The target is the MD-2-related lipid-recognition domain-containing protein of Ciona intestinalis.

Target sequence: MKIFFILLLVINPIYTRSPMPKSLVVVDCEPRSRLSISVSPDPLVYKKPFEITVKAWAIFKYKEAWGKFDIWWGKGPGNTTRLFSGQGSLCGKTGYKCNGRIGAFLFINQKEVATQIPFPGFYNASFSVYSNNGRRLLCGRLQVPVIEKP

Starting design, a 94-residue minibinder: MKELAEEIIKRFEAIKGVKLISYEYGEKSVLVIFKVKVKSKEEFYDVLMNSIAAAYEIVKKFPGDNDINVILDYPAKGWIYEIPITEKVYGQLN

Backbone model:
């Protein structure tokens, strides 16, 4: 009992430090979708190419998908503010038919040019995807460090 | 806020593919809406980067805690982008 409390105290002080993220952090806020996001390189390097991979499962049938995202930026994680946001149709209304079956594997692989990231620093991103009935298909929050030099 | 709106229109319309739709301003607020017409994803990324550069210049000329927003309407993809022009972001670059 007392030895257990000593270990908790030692572990707790170390763990309560809030280290700044040095690589991509992903929070899946719709766990049934089994969201997986990775980047290469990790962390991202300003003005260098990168690749992002997004995988997820559709958890119900849908005919349309609507995406919303917010991007926050700052030189440090404690002083970020909204840089831009966007929303719009991912499928169903843009001339692309949705593959809206249950269990369908969502896969996004994009190779981006590094000049498309406006600043090095610390980005917070959030996104959600909604069906035509307003039900949530995907939900993610990302912490994305972008370094100037490897 | 009229001078601020006019500067936004001037700098953003200088970006290839950007055209004014509408604008409104109040005592401490500006909202300007542009349409984006470009042929590729790469050209749209150039619009976003040039929009960020324009926002930086606007903050340098009109510092302060105002509610300034630009909307980019990209109908070819059915997308709408919002860019708040704030000293909290662009002042960090000085």
């Amino acid at each position: 009992m007392k030895i257990f409390f000593i270990l908790l105290l030692v572990i707790n002080p170390i763990y309560t430090r809030s280290p700044m993220p040095k690589s991509l952090v992903v929070v899946d806020c719709e766990p049934r979708s089994r969201l997986s996001i990775s980047v290469s390189p990790d962390p991202l390097v300003y003005k260098k190419p990168f690749e992002i991979t997004v995988k997820a499962w559709a958890i119900f049938k849908y005919k349309e998908a609507w995406g919303k995202f917010d991007i926050w930026w700052g030189k440090g994680p404690g002083n970020t503010t909204r840089l831009f946001s966007g929303q719009g149709s991912l499928c169903g209304k843009t001339g692309y038919k949705c593959n809206g079956r249950i269990g369908a594997f969502l896969f996004i692989n994009q190779k981006e040019v590094a000049t498309q990231i406006p600043f090095p620093g610390f980005y917070n991103a959030s996104f959600s995807v909604y069906s035509n009935n307003g039900r949530r298909l995907l939900c993610g929050r990302l912490q994305v460090p972008v370094i100037e030099k490897p | 806020m009229k001078e601020l709106a006019e500067e936004i229109i001037k700098r953003f319309e200088a970006i290839k593919g950007v055209k004014l739709i509408s604008y409104e301003y109040g005592e401490k607020s500006v909202l300007v809406i542009f349409k984006v017409k470009v042929k590729s994803k790469e050209e749209f990324y150039d619009v976003l980067m040039n929009s960020i550069a324009a926002a930086y210049e606007i903050v340098k000329k009109f510092p302060g805690d105002n509610d300034i927003n630009v909307i980019l309407d990209y109908p070819a993809k059915g997308w709408i982008y919002e860019i708040p022009i704030t000293e909290k972001v662009y002042g960090q670059l000085n």

All structures and outcomes here are computed predictions, not laboratory measurements.

## Step 1: I52N

Ile52, in the binder's second helix, rests against the target's Leu83, Pro118 and Phe119. With I52N, the result is predicted to be a looser binder than the starting design, which remains the working design. Asparagine only grazes Pro118. Elsewhere, binder Val89 gains target Phe119, but binder Met49 loses target Pro118, and binder Gln92 loses hydrogen bonds to the target's backbone. A small polar amide is probably a poor partner for this hydrophobic patch.

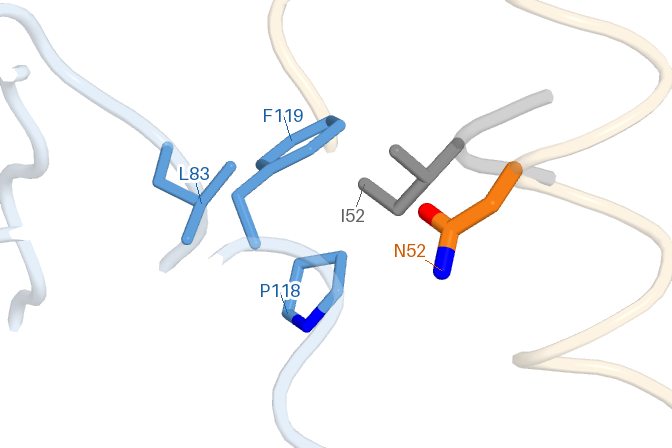
I52N beside the target's Leu83, Pro118 and Phe119, with the old side chain gray, the new one orange and target residues blue. Only one of the repeated predictions is pictured each time, with dashes for its possible hydrogen bonds; some don't hold up in repeat predictions, and the text doesn't count them.

## Step 2: W79D

Trp79, on the binder's fourth strand, lies across the target's Gly67, Phe69, Gly86, Gln87, Gly88 and Leu90 and hydrogen-bonds to the backbone of Ser89. W79D probably leaves the binder holding the target less tightly, by prediction, and is dropped. The aspartate cannot be placed reliably. Glycines leave the target's backbone open to a broad, flat ring, and a short carboxylate seems unable to cover that surface.

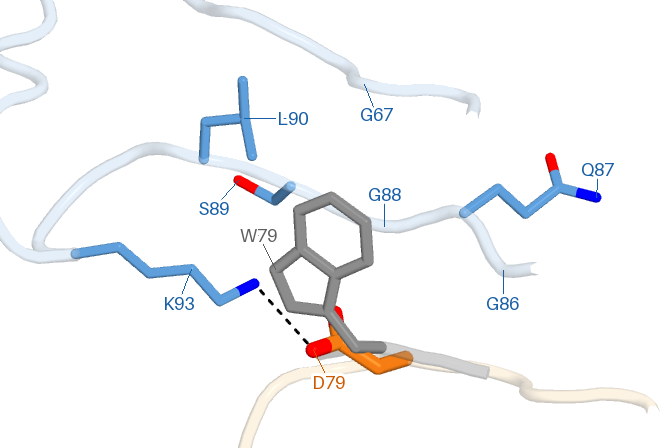
W79D with the target's Gly67 and the stretch from Gly86 to Leu90.

## Step 3: K88T

Lys88, in the binder's third helix, leans on the target's Thr81. Relative to the working design, K88T makes a poorer predicted binder and is not kept. The new threonine scarcely reaches Thr81. Lysine's length may be what serves here, and a β-branched residue is also less comfortable in a helix.

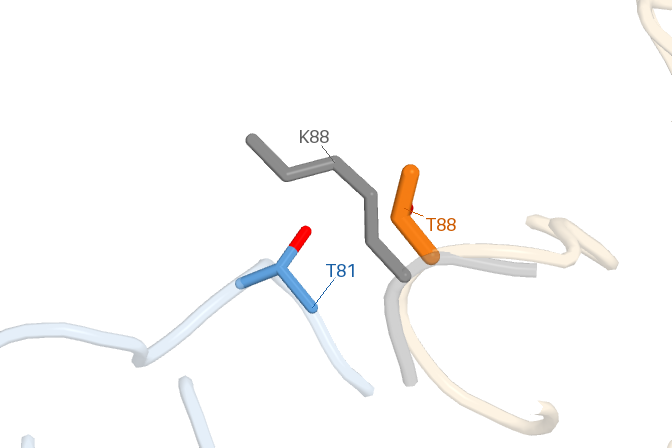
K88T beside the target's Thr81.

## Step 4: I80P

Ile80, on the binder's fourth strand, pairs with the target's Gln87 through backbone hydrogen bonding. The prediction flags I80P as a large loss of affinity, and it is discarded. The proline's position is uncertain. Proline has no amide hydrogen to donate and restricts the backbone's shape, so it likely disrupts the pairing of the two strands.

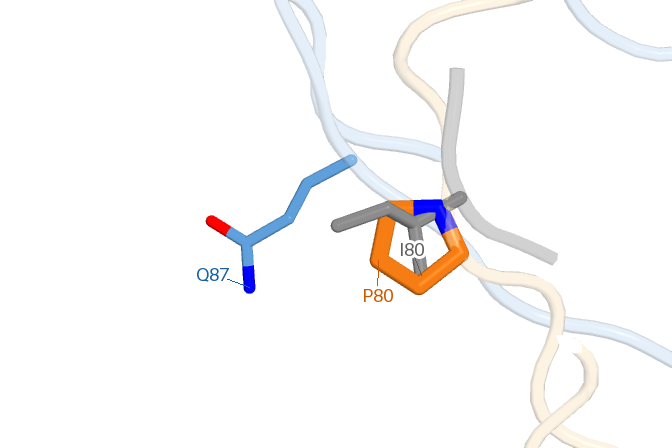
I80P opposite the target's Gln87.

## Step 5: M49L

Met49, in the binder's second helix, contacts the target's Gln116, Ile117 and Pro118. When M49L is introduced, predicted binding is essentially unchanged, and methionine stays. Leucine holds Gln116 and Pro118 but gives up Ile117. A nonpolar side chain of similar size apparently does the same job.

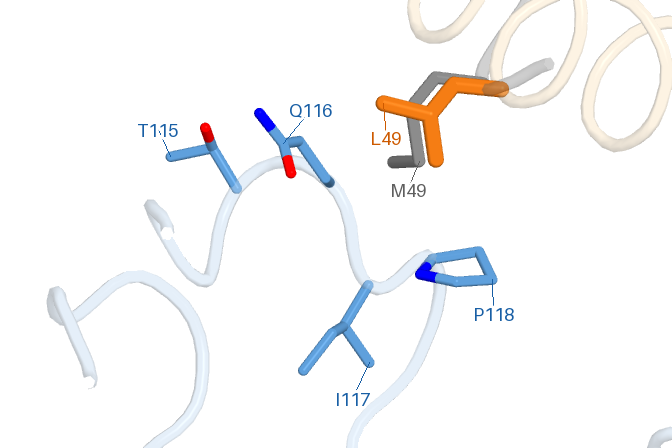
M49L along the target's Thr115, Gln116, Ile117 and Pro118.

## Step 6: E82L

Glu82, on the binder's fourth strand, hydrogen-bonds backbone to backbone with the target's Ser85. The E82L variant seems, in the model, to bind about as strongly as the working design and is not adopted. Leucine keeps the pairing, which suggests that the main chain matters more here than the charge. Elsewhere, binder Met49 gains target Thr115, while the salt bridge from binder Lys41 to target Glu112 and the hydrogen bond from binder Gln92 to target Asn79 disappear, at no evident net cost.

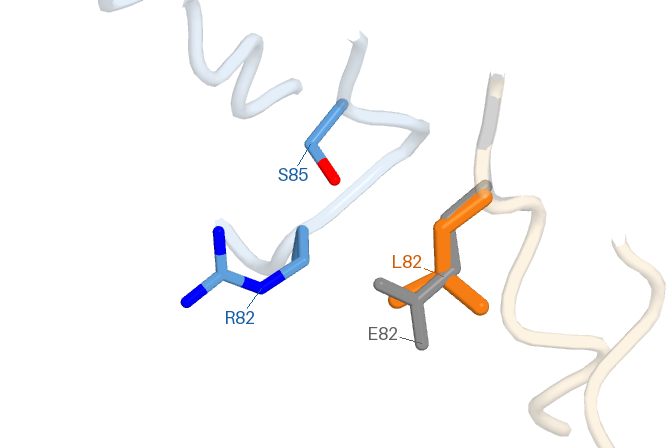
E82L near the target's Arg82 and Ser85.

## Step 7: Y81F

Tyr81, on the same binder strand, sits against the target's Phe69. With Y81F, the result is predicted to be a tighter binder, and it becomes the working design. Phenylalanine keeps Phe69 and adds the target's Gly86. Removing the hydroxyl may let the ring settle closer to the target's strand and avoid burying a polar group in nonpolar surroundings.

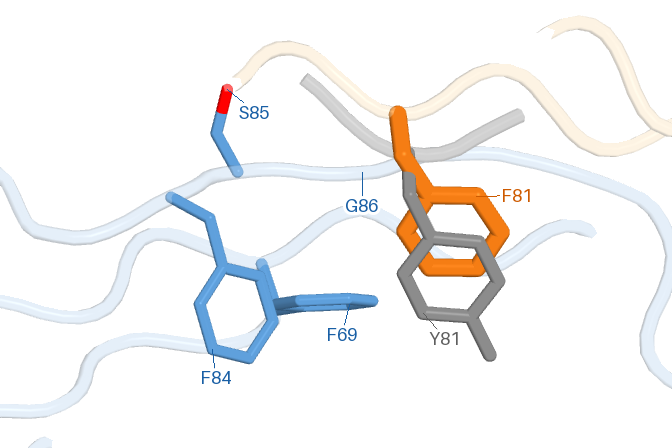
Y81F with the target's Phe69, Phe84, Ser85 and Gly86.

## Step 8: I52F

In the binder's second helix, Ile52 still touches the target's Leu83, Pro118 and Phe119. I52F probably leaves the binder holding the target more tightly, by prediction, and is carried forward with Y81F. The ring retains Leu83 and Pro118 and trades Phe119 for the target's Phe84, which binder Phe81 now meets as well. Taken with the asparagine result, this suggests that the site rewards hydrophobic bulk, here forming an aromatic cluster across the interface.

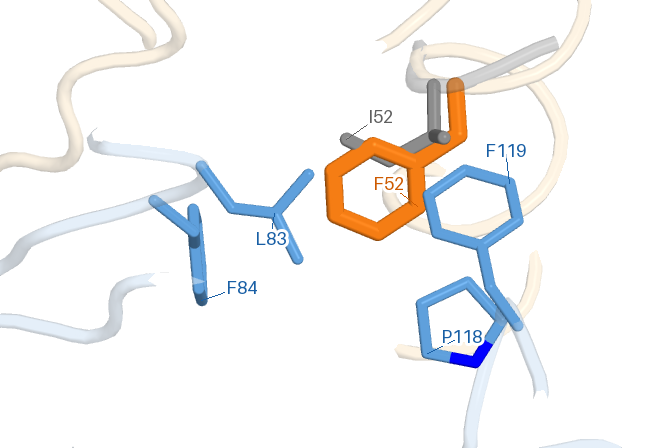
I52F among the target's Leu83, Phe84, Pro118 and Phe119.

## Step 9: K77R

Lys77, in a binder loop, hydrogen-bonds through its backbone to the target's Thr94. Relative to the working design, K77R makes an equivalent predicted binder, so lysine remains. Arginine only brushes the target's Ser89 and Thr94. One long cation replaces another, and the hydrogen bond apparently contributes little.

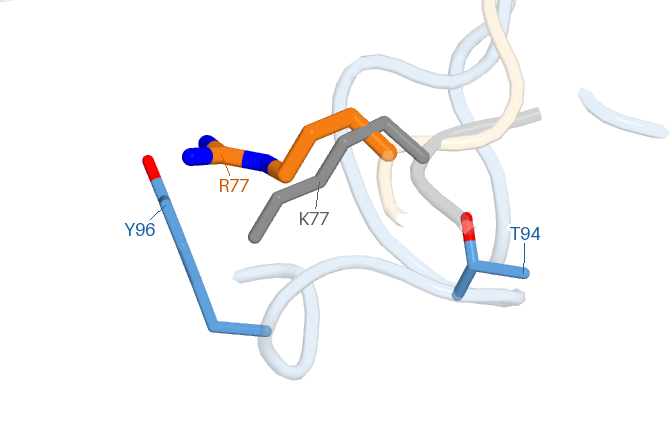
K77R near the target's Thr94 and Tyr96.

## Step 10: V89L

Val89, in the binder's third helix, contacts the target's Trp73 and Thr81. The prediction flags V89L as a gain in affinity, and it joins Y81F and I52F in the working design. Leucine keeps both partners and extends to the target's Leu83, while binder Gln92 regains its hydrogen bond to the backbone of target Asn79. The longer hydrophobic side chain probably fills space that valine leaves open, and leucine also suits a helix better.

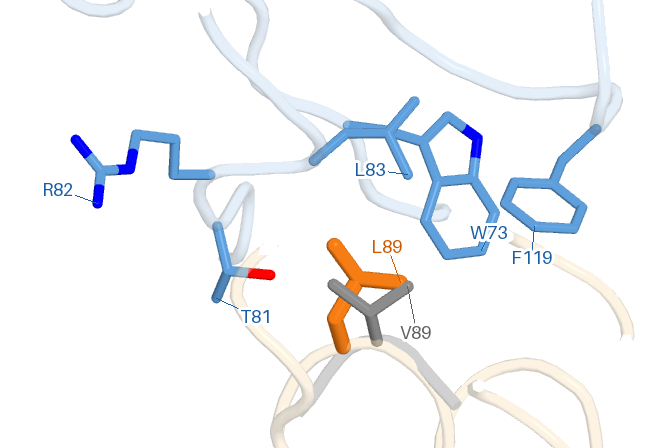
V89L with the target's Trp73, Thr81, Leu83 and Phe119.

## Step 11: K77Q

In the current working design, the loop residue Lys77 makes only glancing contact with the target's Ser89 and Thr94. When K77Q is introduced, predicted binding stays essentially the same, and the substitution is left out. Glutamine skims the target's Ser89 and Lys93. Since lysine, arginine and glutamine fare alike, positive charge seems unimportant at this position.

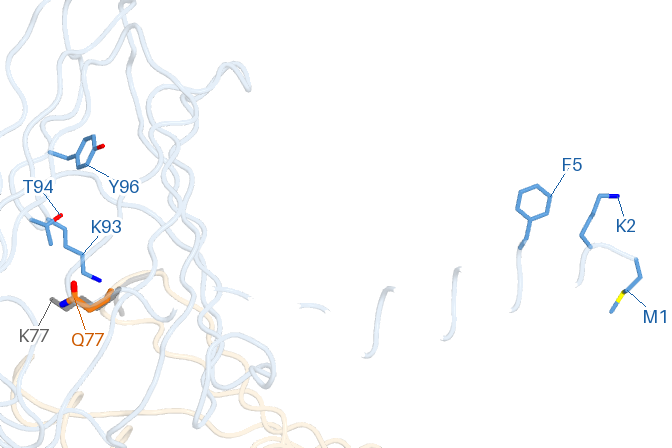
K77Q near the target's Lys93, Thr94 and Tyr96.

## Step 12: F44L

Phe44, in the binder's second helix, has no lasting contact with the target. The F44L variant appears, in the model, to bind about as strongly as the working design, which keeps its phenylalanine. Leucine finds no consistent partner on the target either, so this exchange of hydrophobic residues probably has little bearing on the interface.

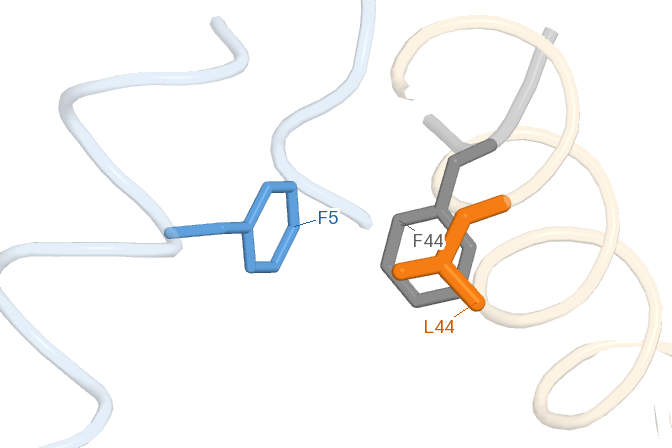
F44L with the target's Phe5.

## Step 13: I80L

Binder Ile80 continues to pair through its backbone with the target's Gln87. With I80L, the result is predicted to be as tight a binder as the working design, and isoleucine is retained. Leucine preserves the pairing. Set beside the proline result, this suggests that an intact strand backbone matters more than the exact side-chain shape.

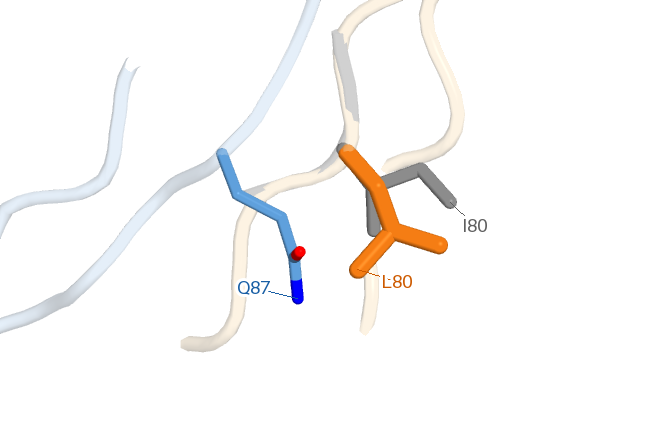
I80L opposite the target's Gln87.

## Step 14: W79H

Binder Trp79 still spans the target's Gly67, Phe69, Gly86 through Gly88 and Leu90, with a hydrogen bond to the backbone of Ser89. W79H probably leaves the binder holding the target less tightly, by prediction, and is set aside. Histidine keeps the hydrogen bond but lies against Gly88 alone, and binder Gln92 loses its bond to target Asn79. As with aspartate, the likely shortfall is coverage: the hydrogen bond does not make up for losing the large indole face.

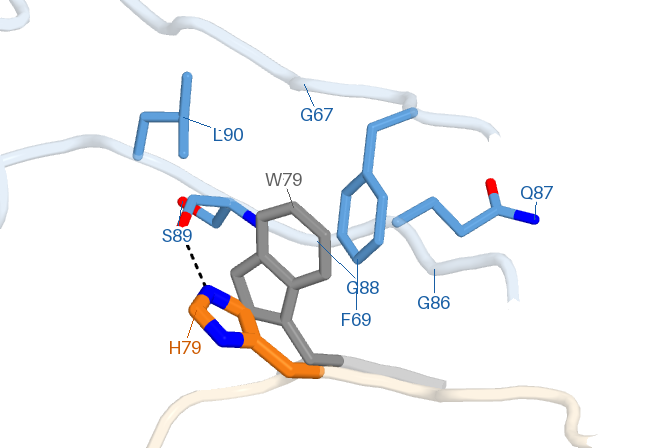
W79H with the target's Gly67, Phe69 and the stretch from Gly86 to Leu90.

## Step 15: L89K

Leu89, in the binder's third helix, nestles against the target's Trp73, Thr81 and Leu83. Relative to the working design, L89K makes a far poorer predicted binder and is rejected. Lysine retains only Thr81. Its charged tip is presumably costly to bury beside Trp73 and Leu83, so leucine's advantage over valine seems to lie in nonpolar bulk and not in length alone.

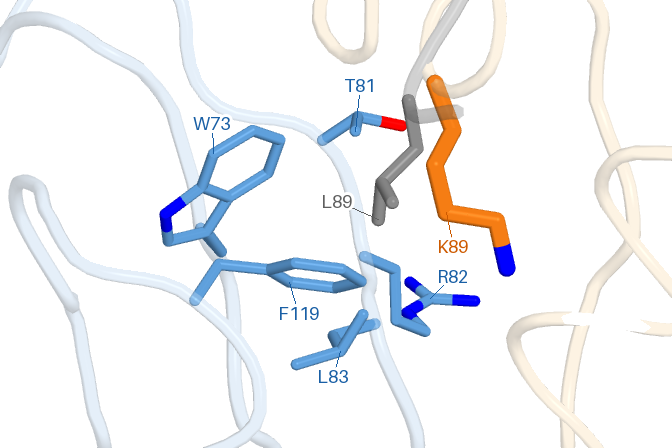
L89K with the target's Trp73, Thr81, Leu83 and Phe119.

## Step 16: F81H

Phe81, on the binder's fourth strand, contacts the target's Phe69, Phe84 and Gly86. The prediction flags F81H as a loss of affinity, and phenylalanine stays. Histidine keeps Phe84 and Gly86 but loses Phe69, and binder Met49 parts from target Gln116. Both tyrosine and histidine carry polar atoms and trail phenylalanine, which points to a preference for a wholly nonpolar ring.

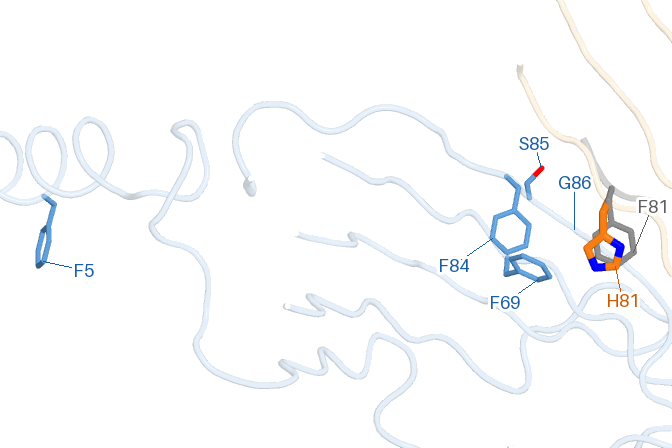
F81H with the target's Phe69, Phe84, Ser85 and Gly86.

## The final design

The best design overall carries I52F+Y81F+V89L. It is predicted to bind far better than the starting design, and its interface is modelled with confidence.

Final sequence: MKELAEEIIKRFEAIKGVKLISYEYGEKSVLVIFKVKVKSKEEFYDVLMNSFAAAYEIVKKFPGDNDINVILDYPAKGWIFEIPITEKLYGQLN

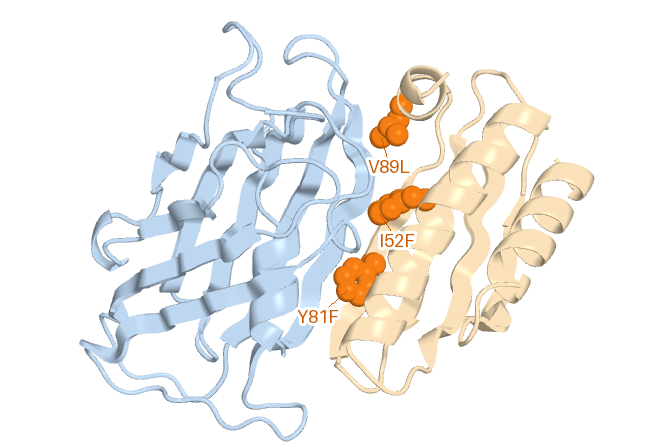
The whole final complex, with the target pale blue, the binder pale orange and the side chains that differ from the start as orange spheres.

## What this target wants

The predictions favor a binder strand that pairs with the target's own, with binder Gly78, Ile80 and Glu82 hydrogen-bonded to the backbones of target Ser89, Gln87 and Ser85. Positions 80 and 82 accept leucine, but proline at 80 is to be avoided. From that strand, the predictions favor tryptophan at 79 over the target's glycine-rich surface, and phenylalanine at 81 against target Phe69 and Phe84.

From the helices, they favor hydrophobic bulk around the target's Leu83: phenylalanine at 52, reaching target Phe84 and Pro118, and leucine at 89, reaching target Trp73 and Thr81. Lysine is preferred to threonine at 88, and methionine or leucine serves at 49. Binder Tyr45, Pro84, Gln92 and Leu93 also contact the target, though their preferences are untested, while positions 44 and 77 tolerate the substitutions tried.

Above all, the predictions disfavor polar or charged replacements at binder positions 52, 79, 81 and 89, where nonpolar and aromatic surface appears to carry the interface.